Student: The target is Lon protease 2 from Alphaproteobacteria, with this sequence: MSPFDPDFGDLPAALPIFPLTGVLLLPRGTLPLNIFEPRYMNMITDALASDRMVGMVQPSTVNAEAHEGEPAVYQTGCAGRIIHFEETDDGRFILSLKGVSRFAIVEEIPTIRGYRKCTVDWDRFRGDLAAAAAEFDRQKLIGAVRSYFSVKGIQADWAAIERAEDEALVTSIAMLCPFDPPEKQALLEAADLTARAELLTAVVEMAAHDQPGGTRQ

The starting minibinder is: MDYEDLLEEHIEVIRKFFGIEDDEEAEEFKELAQELYEKVKDEGYDDEDGIISEVFQILLLMLAFRR

This is the structural model for those sequences.
Amino acid sequence: MSPFDPDFGDLPAALPIFPLTGVLLLPRGTLPLNIFEPRYMNMITDALASDRMVGMVQPSTVNAEAHEGEPAVYQTGCAGRIIHFEETDDGRFILSLKGVSRFAIVEEIPTIRGYRKCTVDWDRFRGDLAAAAAEFDRQKLIGAVRSYFSVKGIQADWAAIERAEDEALVTSIAMLCPFDPPEKQALLEAADLTARAELLTAVVEMAAHDQPGGTRQ
Amino acid sequence: MDYEDLLEEHIEVIRKFFGIEDDEEAEEFKELAQELYEKVKDEGYDDEDGIISEVFQILLLMLAFRR
Repeated sequence: MSPFDPDFGDLPAALPIFPLTGVLLLPRGTLPLNIFEPRYMNMITDALASDRMVGMVQPSTVNAEAHEGEPAVYQTGCAGRIIHFEETDDGRFILSLKGVSRFAIVEEIPTIRGYRKCTVDWDRFRGDLAAAAAEFDRQKLIGAVRSYFSVKGIQADWAAIERAEDEALVTSIAMLCPFDPPEKQALLEAADLTARAELLTAVVEMAAHDQPGGTRQ
Repeated sequence: MDYEDLLEEHIEVIRKFFGIEDDEEAEEFKELAQELYEKVKDEGYDDEDGIISEVFQILLLMLAFRR
């Protein structure tokens, strides 16, 4: 445990996991969620009473063993901390997750609360706890984003996009563009911000050809 | 739940996430969401949840860099 990484020692050994197809959370990114299924309301309630941590994962049809009627999930996910929470008048939860660190699933733990829970390994993602620097062709990425937005009819504040810091730019585009689930997973699993930015540029260029978005939770 | 109800739920999330208190501004995003819904549907989707998810992501993306 590095003395220059104080939050690492606070990371829980186990996380509730929230499988959502096509949803990507990255460190320091913020993700709004609309929770209405009773089992995931239980999950959020339990997390609020504990460390406020939830692990975002995607269901997988390619990797990991299917487990007793539950869909398999990718081994790599991203943990988020609940930073905003509100109950709506009609009994849903609206909340925001702040990405903390990626994790690898080690073992699924039984629970009686209806949601899944896993022990997790944080070690290979220690770099996620600190802001990242990257070397990448920023103007190529922004050009690809312009092309994608033009195809999709998206209006944007280009001055603000040009001013965004590298990590915020890469993270926001990766998380929020409606890429296919395997592309989202590849962006999650990129080794560092440079690799993610390079992959993102290629994925945005491809997405300008009208690739469908993922299914809602 | 029909698609209009789902869009309203997502607009509510967007209002809370970005702190949009102005009803006129929220109505503009509602109109935009409906326009985006039709555009995404025309791309060949026949899955209502997929259409709504893409609309929601596009709206978040449009707001991610506004100040």

All structures and binding effects here are computed by a model, not measured.

What do the binder mutations L60A and F65Q do?

Tutor: The variant is predicted to bind far more weakly. In the starting design, our baseline, Leu60 in helix 3 rests on the target's Pro32 and Leu176, while loop residue Phe65 lies against its Ile161, Ala164, Leu169, Ser172 and Ile173. Both mutations remove hydrophobic surface, but with no reliable pose, the new contacts are unknown.

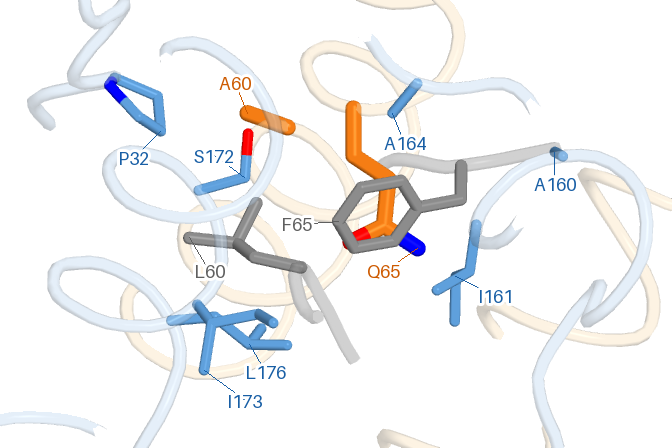
F65Q and L60A near the target's Pro32, Ile161, Ile173 and Leu176, with old side chains gray, new ones orange and target residues blue. These views use one predicted model apiece and draw its polar contacts as dashes; only those that persist from model to model count as bonds in the text.

Student: What about D49N with L61V?

Tutor: It ranks far lower, and its position on the target is uncertain. In helix 3, Asp49 has no steady contact, whereas Leu61 nestles against the target's Phe149, Leu176 and Cys177. Valine may be too short to reach them, though neither mutation is isolated.

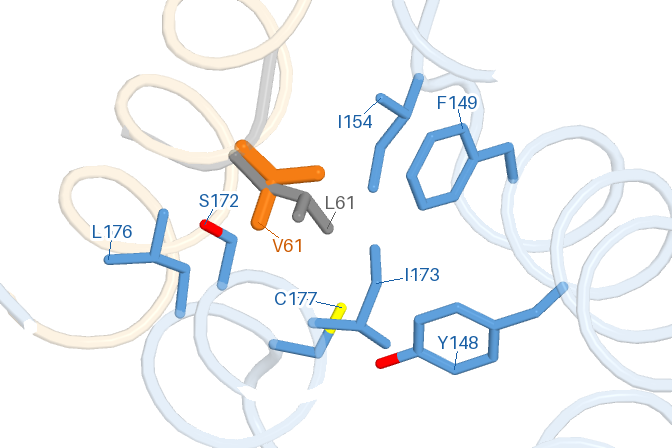
L61V beside the target's Phe149, Leu176 and Cys177.

Student: And F17V with M62K?

Tutor: Predicted binding is much weaker, with no dependable pose. Phe17 in helix 1 covers the target's Thr30, Pro32 and Ser96, and Met62 in helix 3 meets its Ile154 and Gln155. Losing the ring or adding the charge could be responsible.

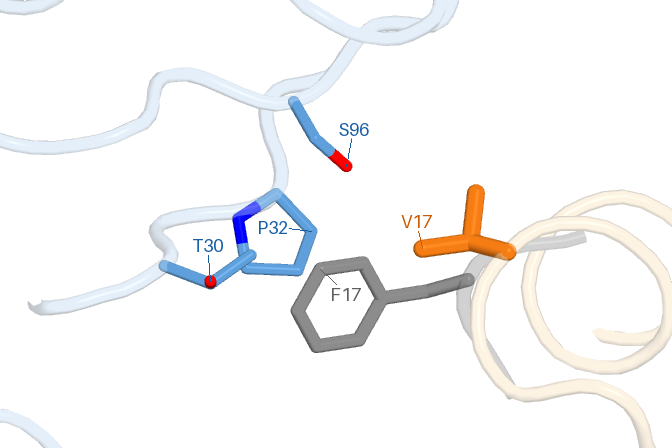
F17V with the target's Thr30, Pro32 and Ser96.

Student: How does D47E fare?

Tutor: It ranks much lower, and the model cannot place it confidently. The binder's Asp47 sits in a loop without steady target contact, so the contacts don't explain this.

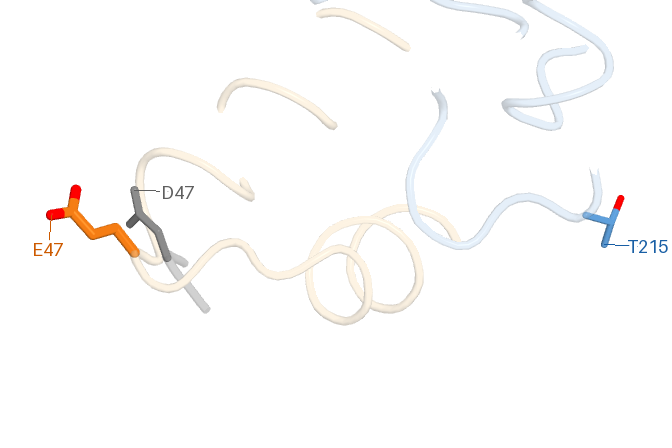
D47E and the target's Thr215.

Student: Suppose we combine I52M and F65V.

Tutor: That is predicted to bind far more weakly, with no settled pose. Ile52 in helix 3 has no lasting hold on the target. Valine probably covers less of Phe65's hydrophobic patch, although I52M may contribute.

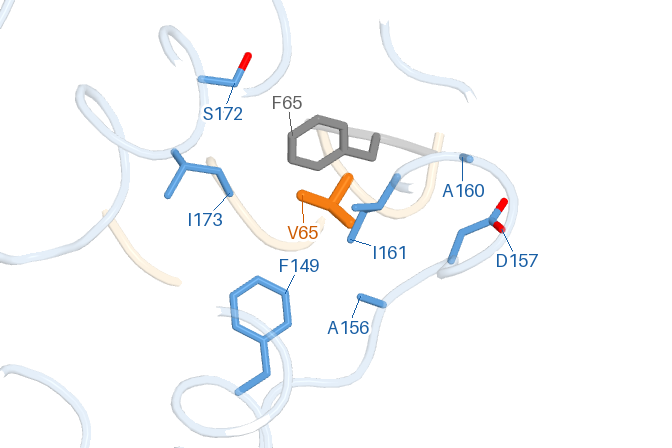
F65V, laid onto the earlier design's pose, near the target's Ile161, Ser172 and Ile173.

Student: What does K39R do?

Tutor: Predicted binding is about the same, so the baseline stays. Lys39 in helix 2 hydrogen-bonds to the backbone of the target's Val151 and Lys152. Arginine, also a long, positive donor, keeps the bond to Lys152.

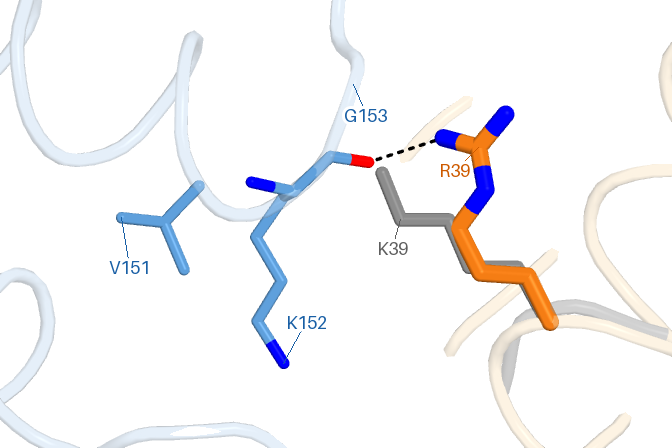
K39R beside the target's Val151, Lys152 and Gly153.

Student: What happens with D47N and M62Y?

Tutor: The pair ranks far lower and yields no trustworthy pose. One mutation neutralizes the binder's loop aspartate; the other puts a rigid ring where flexible Met62 meets the target's Ile154 and Gln155. The ring may fit poorly.

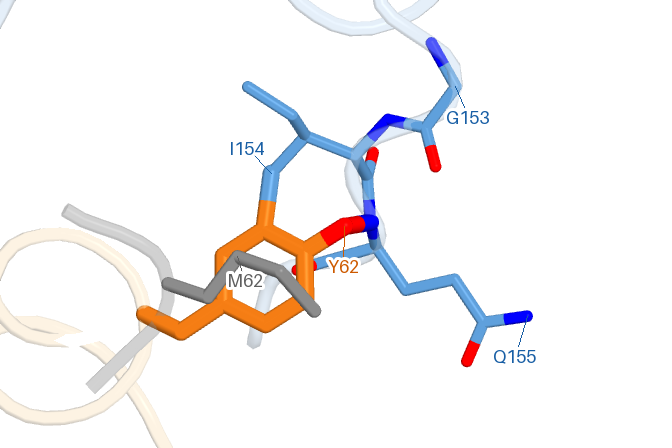
M62Y near the target's Gly153, Ile154 and Gln155.

Student: And Q57Y with L61V?

Tutor: Predicted binding is far weaker, and the pose is unresolved. Gln57 in helix 3 touches the target's Pro178 and hydrogen-bonds to its Lys184, an arrangement tyrosine could disturb. Both variants containing L61V fall steeply, which casts suspicion on it without isolating it.

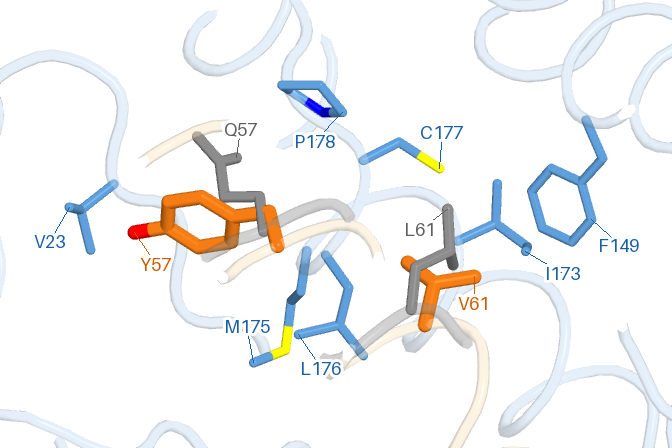
L61V and Q57Y with the target's Phe149, Leu176, Cys177 and Pro178.

Student: What about F17H with K39R?

Tutor: This variant is predicted to bind more tightly and becomes the baseline. Like phenylalanine, His17 lays a ring against the target's Thr30 and Pro32, but it also hydrogen-bonds to Ser96. The binder's Arg39 now bonds to the backbone of the target's Lys152 and Gly153. Since K39R alone changes little, histidine is the likelier source of the gain.

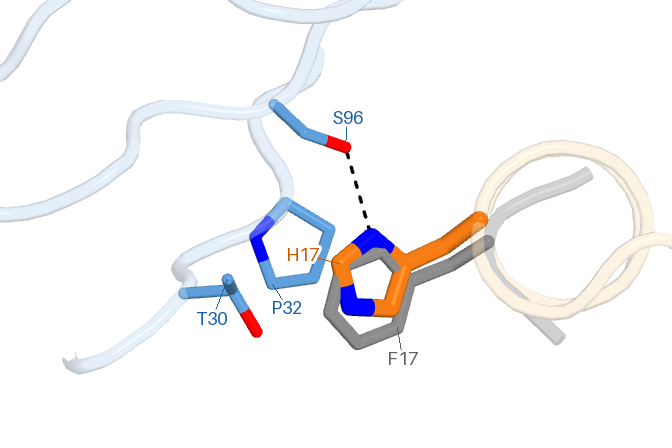
F17H with the target's Thr30, Pro32 and Ser96.

Student: How does E9Q compare?

Tutor: It ranks higher and is carried forward. Glu9 in helix 1 forms a salt bridge with the target's Arg92 but also sits near its negative Asp90. Glutamine still touches Arg92 and keeps a hydrogen bond to the target's Asn34. Relieving the repulsion apparently outweighs losing the bridge.

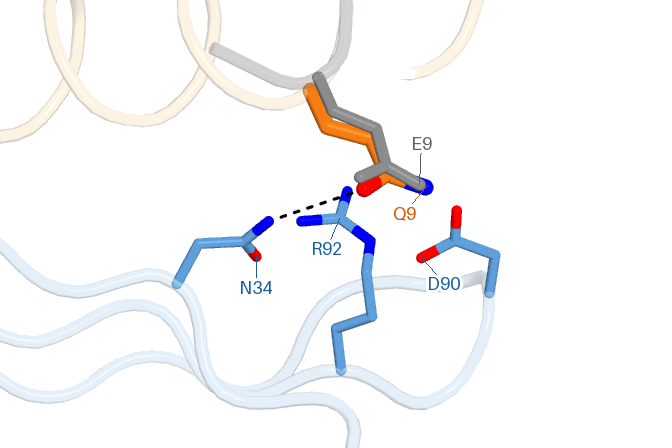
E9Q among the target's Asn34, Asp90 and Arg92.

Student: What follows from E43Q and F65I?

Tutor: Predicted binding is much weaker. Glu43 in helix 2 has a salt bridge to the target's Lys152, which Gln43 gives up while touching Pro212. Ile65 reaches only the target's Phe149 and Ile161, leaving most of the ring's patch. The binder's Arg39 also loses its bond to Lys152, and its Phe56 comes off the target's Pro32. Either mutation could drive the loss.

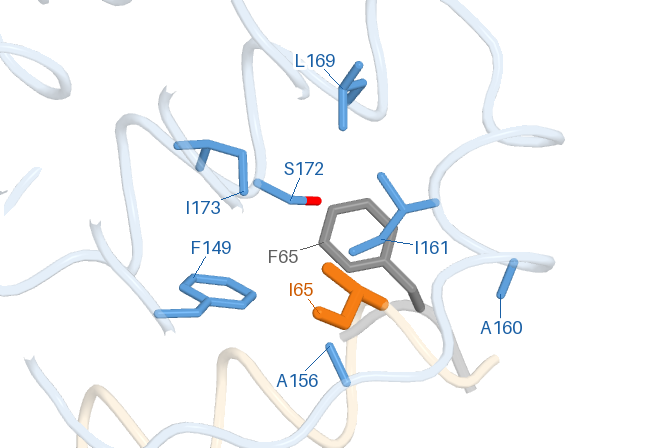
F65I near the target's Phe149, Ile161, Leu169 and Ile173.

Student: And D47N by itself?

Tutor: The ranking is essentially unchanged, and it isn't kept. Neither side chain holds steady contact with the target. This points toward M62Y in the earlier pair, though the baseline has since changed.

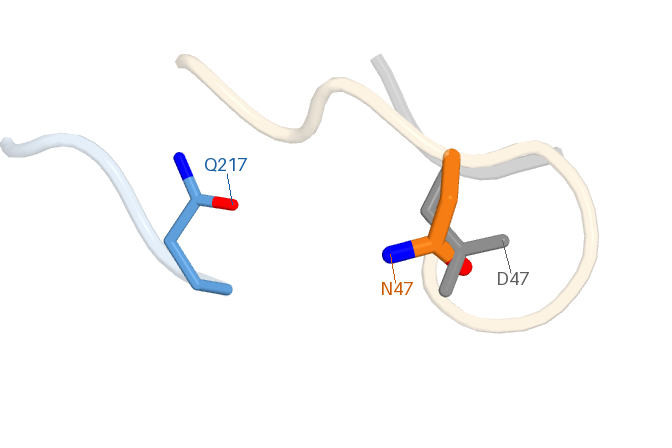
D47N and the target's Gln217.

Student: What do S53L and L60Q do?

Tutor: Predicted binding is stronger, and both join the baseline. In helix 3, Ser53 has no steady partner by now, whereas leucine reaches the target's Gly22 and Val23. Gln60, though polar, is long enough to keep touching the target's Pro32 and Leu176.

The binder's Gln57 trades the target's Pro178 and Lys184 for a backbone hydrogen bond to Gly22. His17 gains a bond to the target's Thr30, while Met62 leaves its Gln155. The added nonpolar contact plausibly helps, but the credit can't be divided.

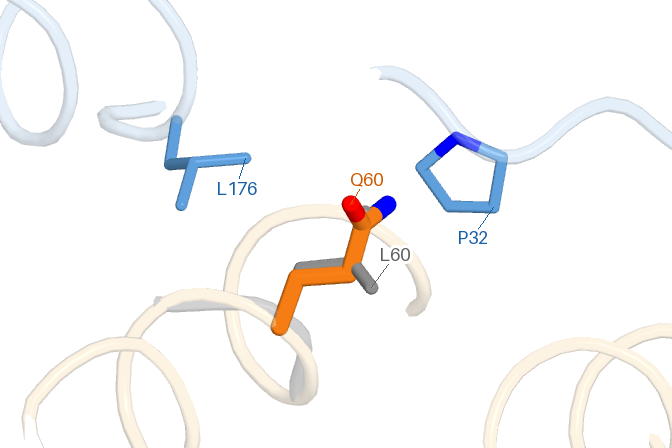
L60Q beside the target's Pro32 and Leu176.

Student: How about R66G?

Tutor: It ranks about level, so the baseline keeps Arg66. That loop residue has no steady contact to lose, and glycine only grazes the target's Asp157.

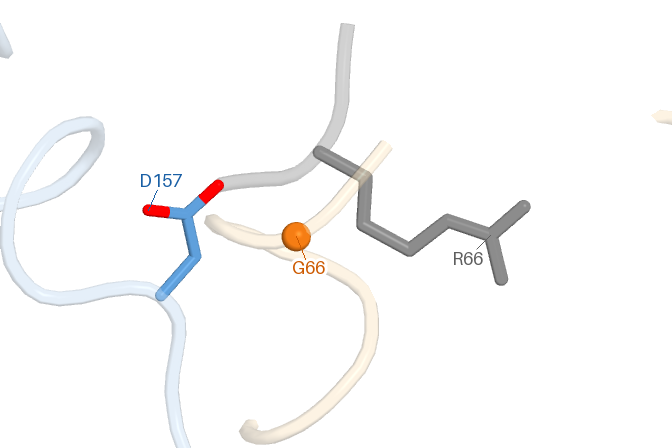
R66G near the target's Asp157.

Student: And L6K with H10Y?

Tutor: The pair is predicted to bind more tightly and forms the new baseline. In helix 1, His10 merely brushes the target's Asn34, while the larger tyrosine rests against it. The binder's Met62 also regains the target's Gln155. Position 6 has no steady contact either way, so tyrosine seems the likelier contributor, though it isn't tested alone.

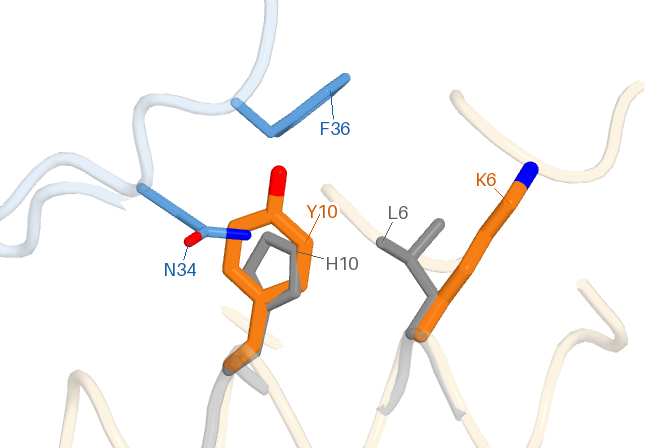
H10Y and L6K with the target's Asn34 and Phe36.

Student: What does A64L change?

Tutor: Predicted binding hardly moves, and the baseline stands. Ala64 in helix 3 skims the target's Leu176, whereas leucine leans on its Ser172. The binder's Leu61 picks up the target's Ile154, and Phe65 swaps the target's Ile173 for Ala168. The extra bulk seems to rearrange packing without improving it.

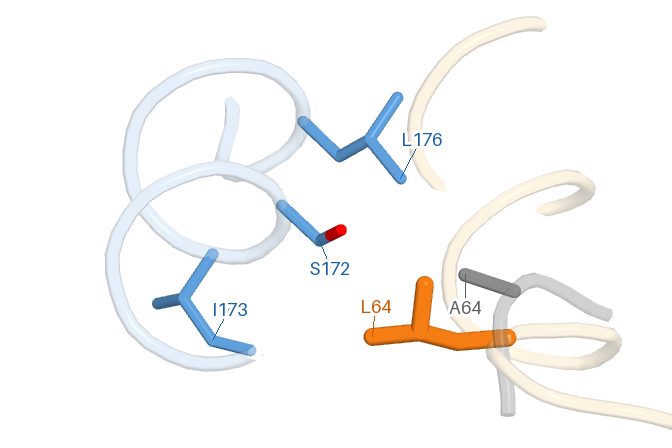
A64L beside the target's Ser172, Ile173 and Leu176.

Student: What about L53I with Q57E?

Tutor: This variant ranks lower. Isoleucine, which branches nearer the backbone, loses leucine's contact with the target's Gly22 and Val23. Glu57 forms a salt bridge with the target's Lys184 but cannot donate glutamine's hydrogen bond to Gly22. The bridge apparently fails to repay these losses.

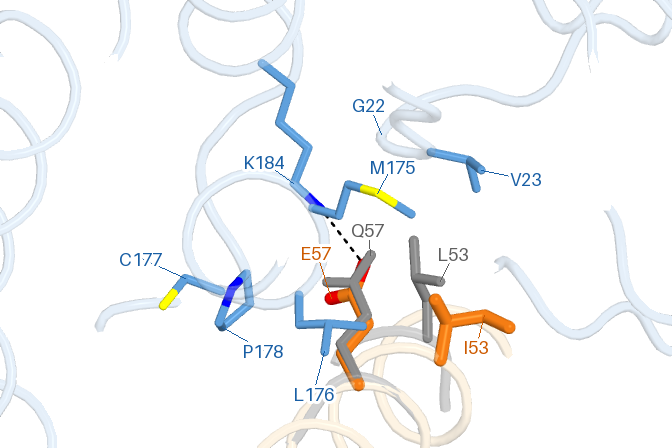
Q57E and L53I with the target's Gly22, Val23 and Lys184.

Student: And M62E with R66G?

Tutor: Predicted binding is about the same, so neither is adopted. Met62 touches the target's Gln155; glutamate adds a hydrogen bond to that residue's backbone and contact with Ile154. Gly66 just brushes the target's Ala156 and Asp157. The binder's Phe65 gains a backbone hydrogen bond with Asp157 but leaves the target's Ala160 and Ala164, so gains and losses may cancel.

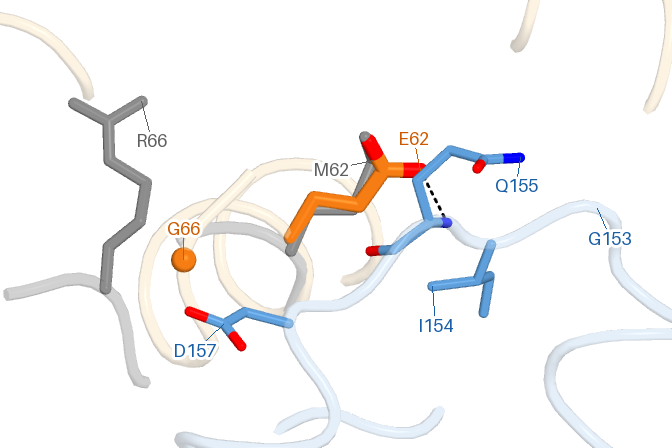
M62E and R66G near the target's Ile154, Gln155 and Asp157.

Student: Which design is best overall?

Tutor: The one carrying L6K, E9Q, H10Y, F17H, K39R, S53L and L60Q, which is predicted to bind far more tightly than the start, with a confidently modelled interface: MDYEDKLEQYIEVIRKHFGIEDDEEAEEFKELAQELYERVKDEGYDDEDGIILEVFQILQLMLAFRR

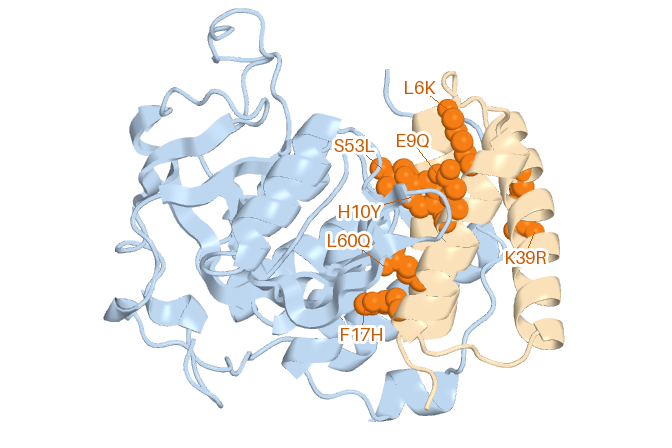
The final complex, with the target pale blue, the binder pale orange and side chains that differ from the start as orange spheres.

Student: What does this target want from a binder?

Tutor: The predictions favor large hydrophobic side chains on its nonpolar patches: Phe65 against the target's Ile161, Leu169 and Ile173, Leu61 against its Phe149 and Leu176, and Leu53 against its Gly22 and Val23. Every variant replacing these ranks lower, though always alongside another mutation. Position 60 accepts glutamine.

Along the target's strands, they favor side chains that combine packing with polarity: neutral Gln9 and aromatic Tyr10 at the target's Asn34, and His17 at its Pro32 and Ser96. The best design also keeps Gln57 and Arg39 as donors to the target's backbone. Its salt bridges link the binder's Glu43 and Glu54 to Lys152, Glu12 to Arg92, and Lys16 to Glu86.

The predictions argue against a negative charge near the target's Asp90, glutamate at binder position 47 and, less certainly, lysine or tyrosine at 62 and smaller or beta-branched replacements at 17, 53, 61 and 65.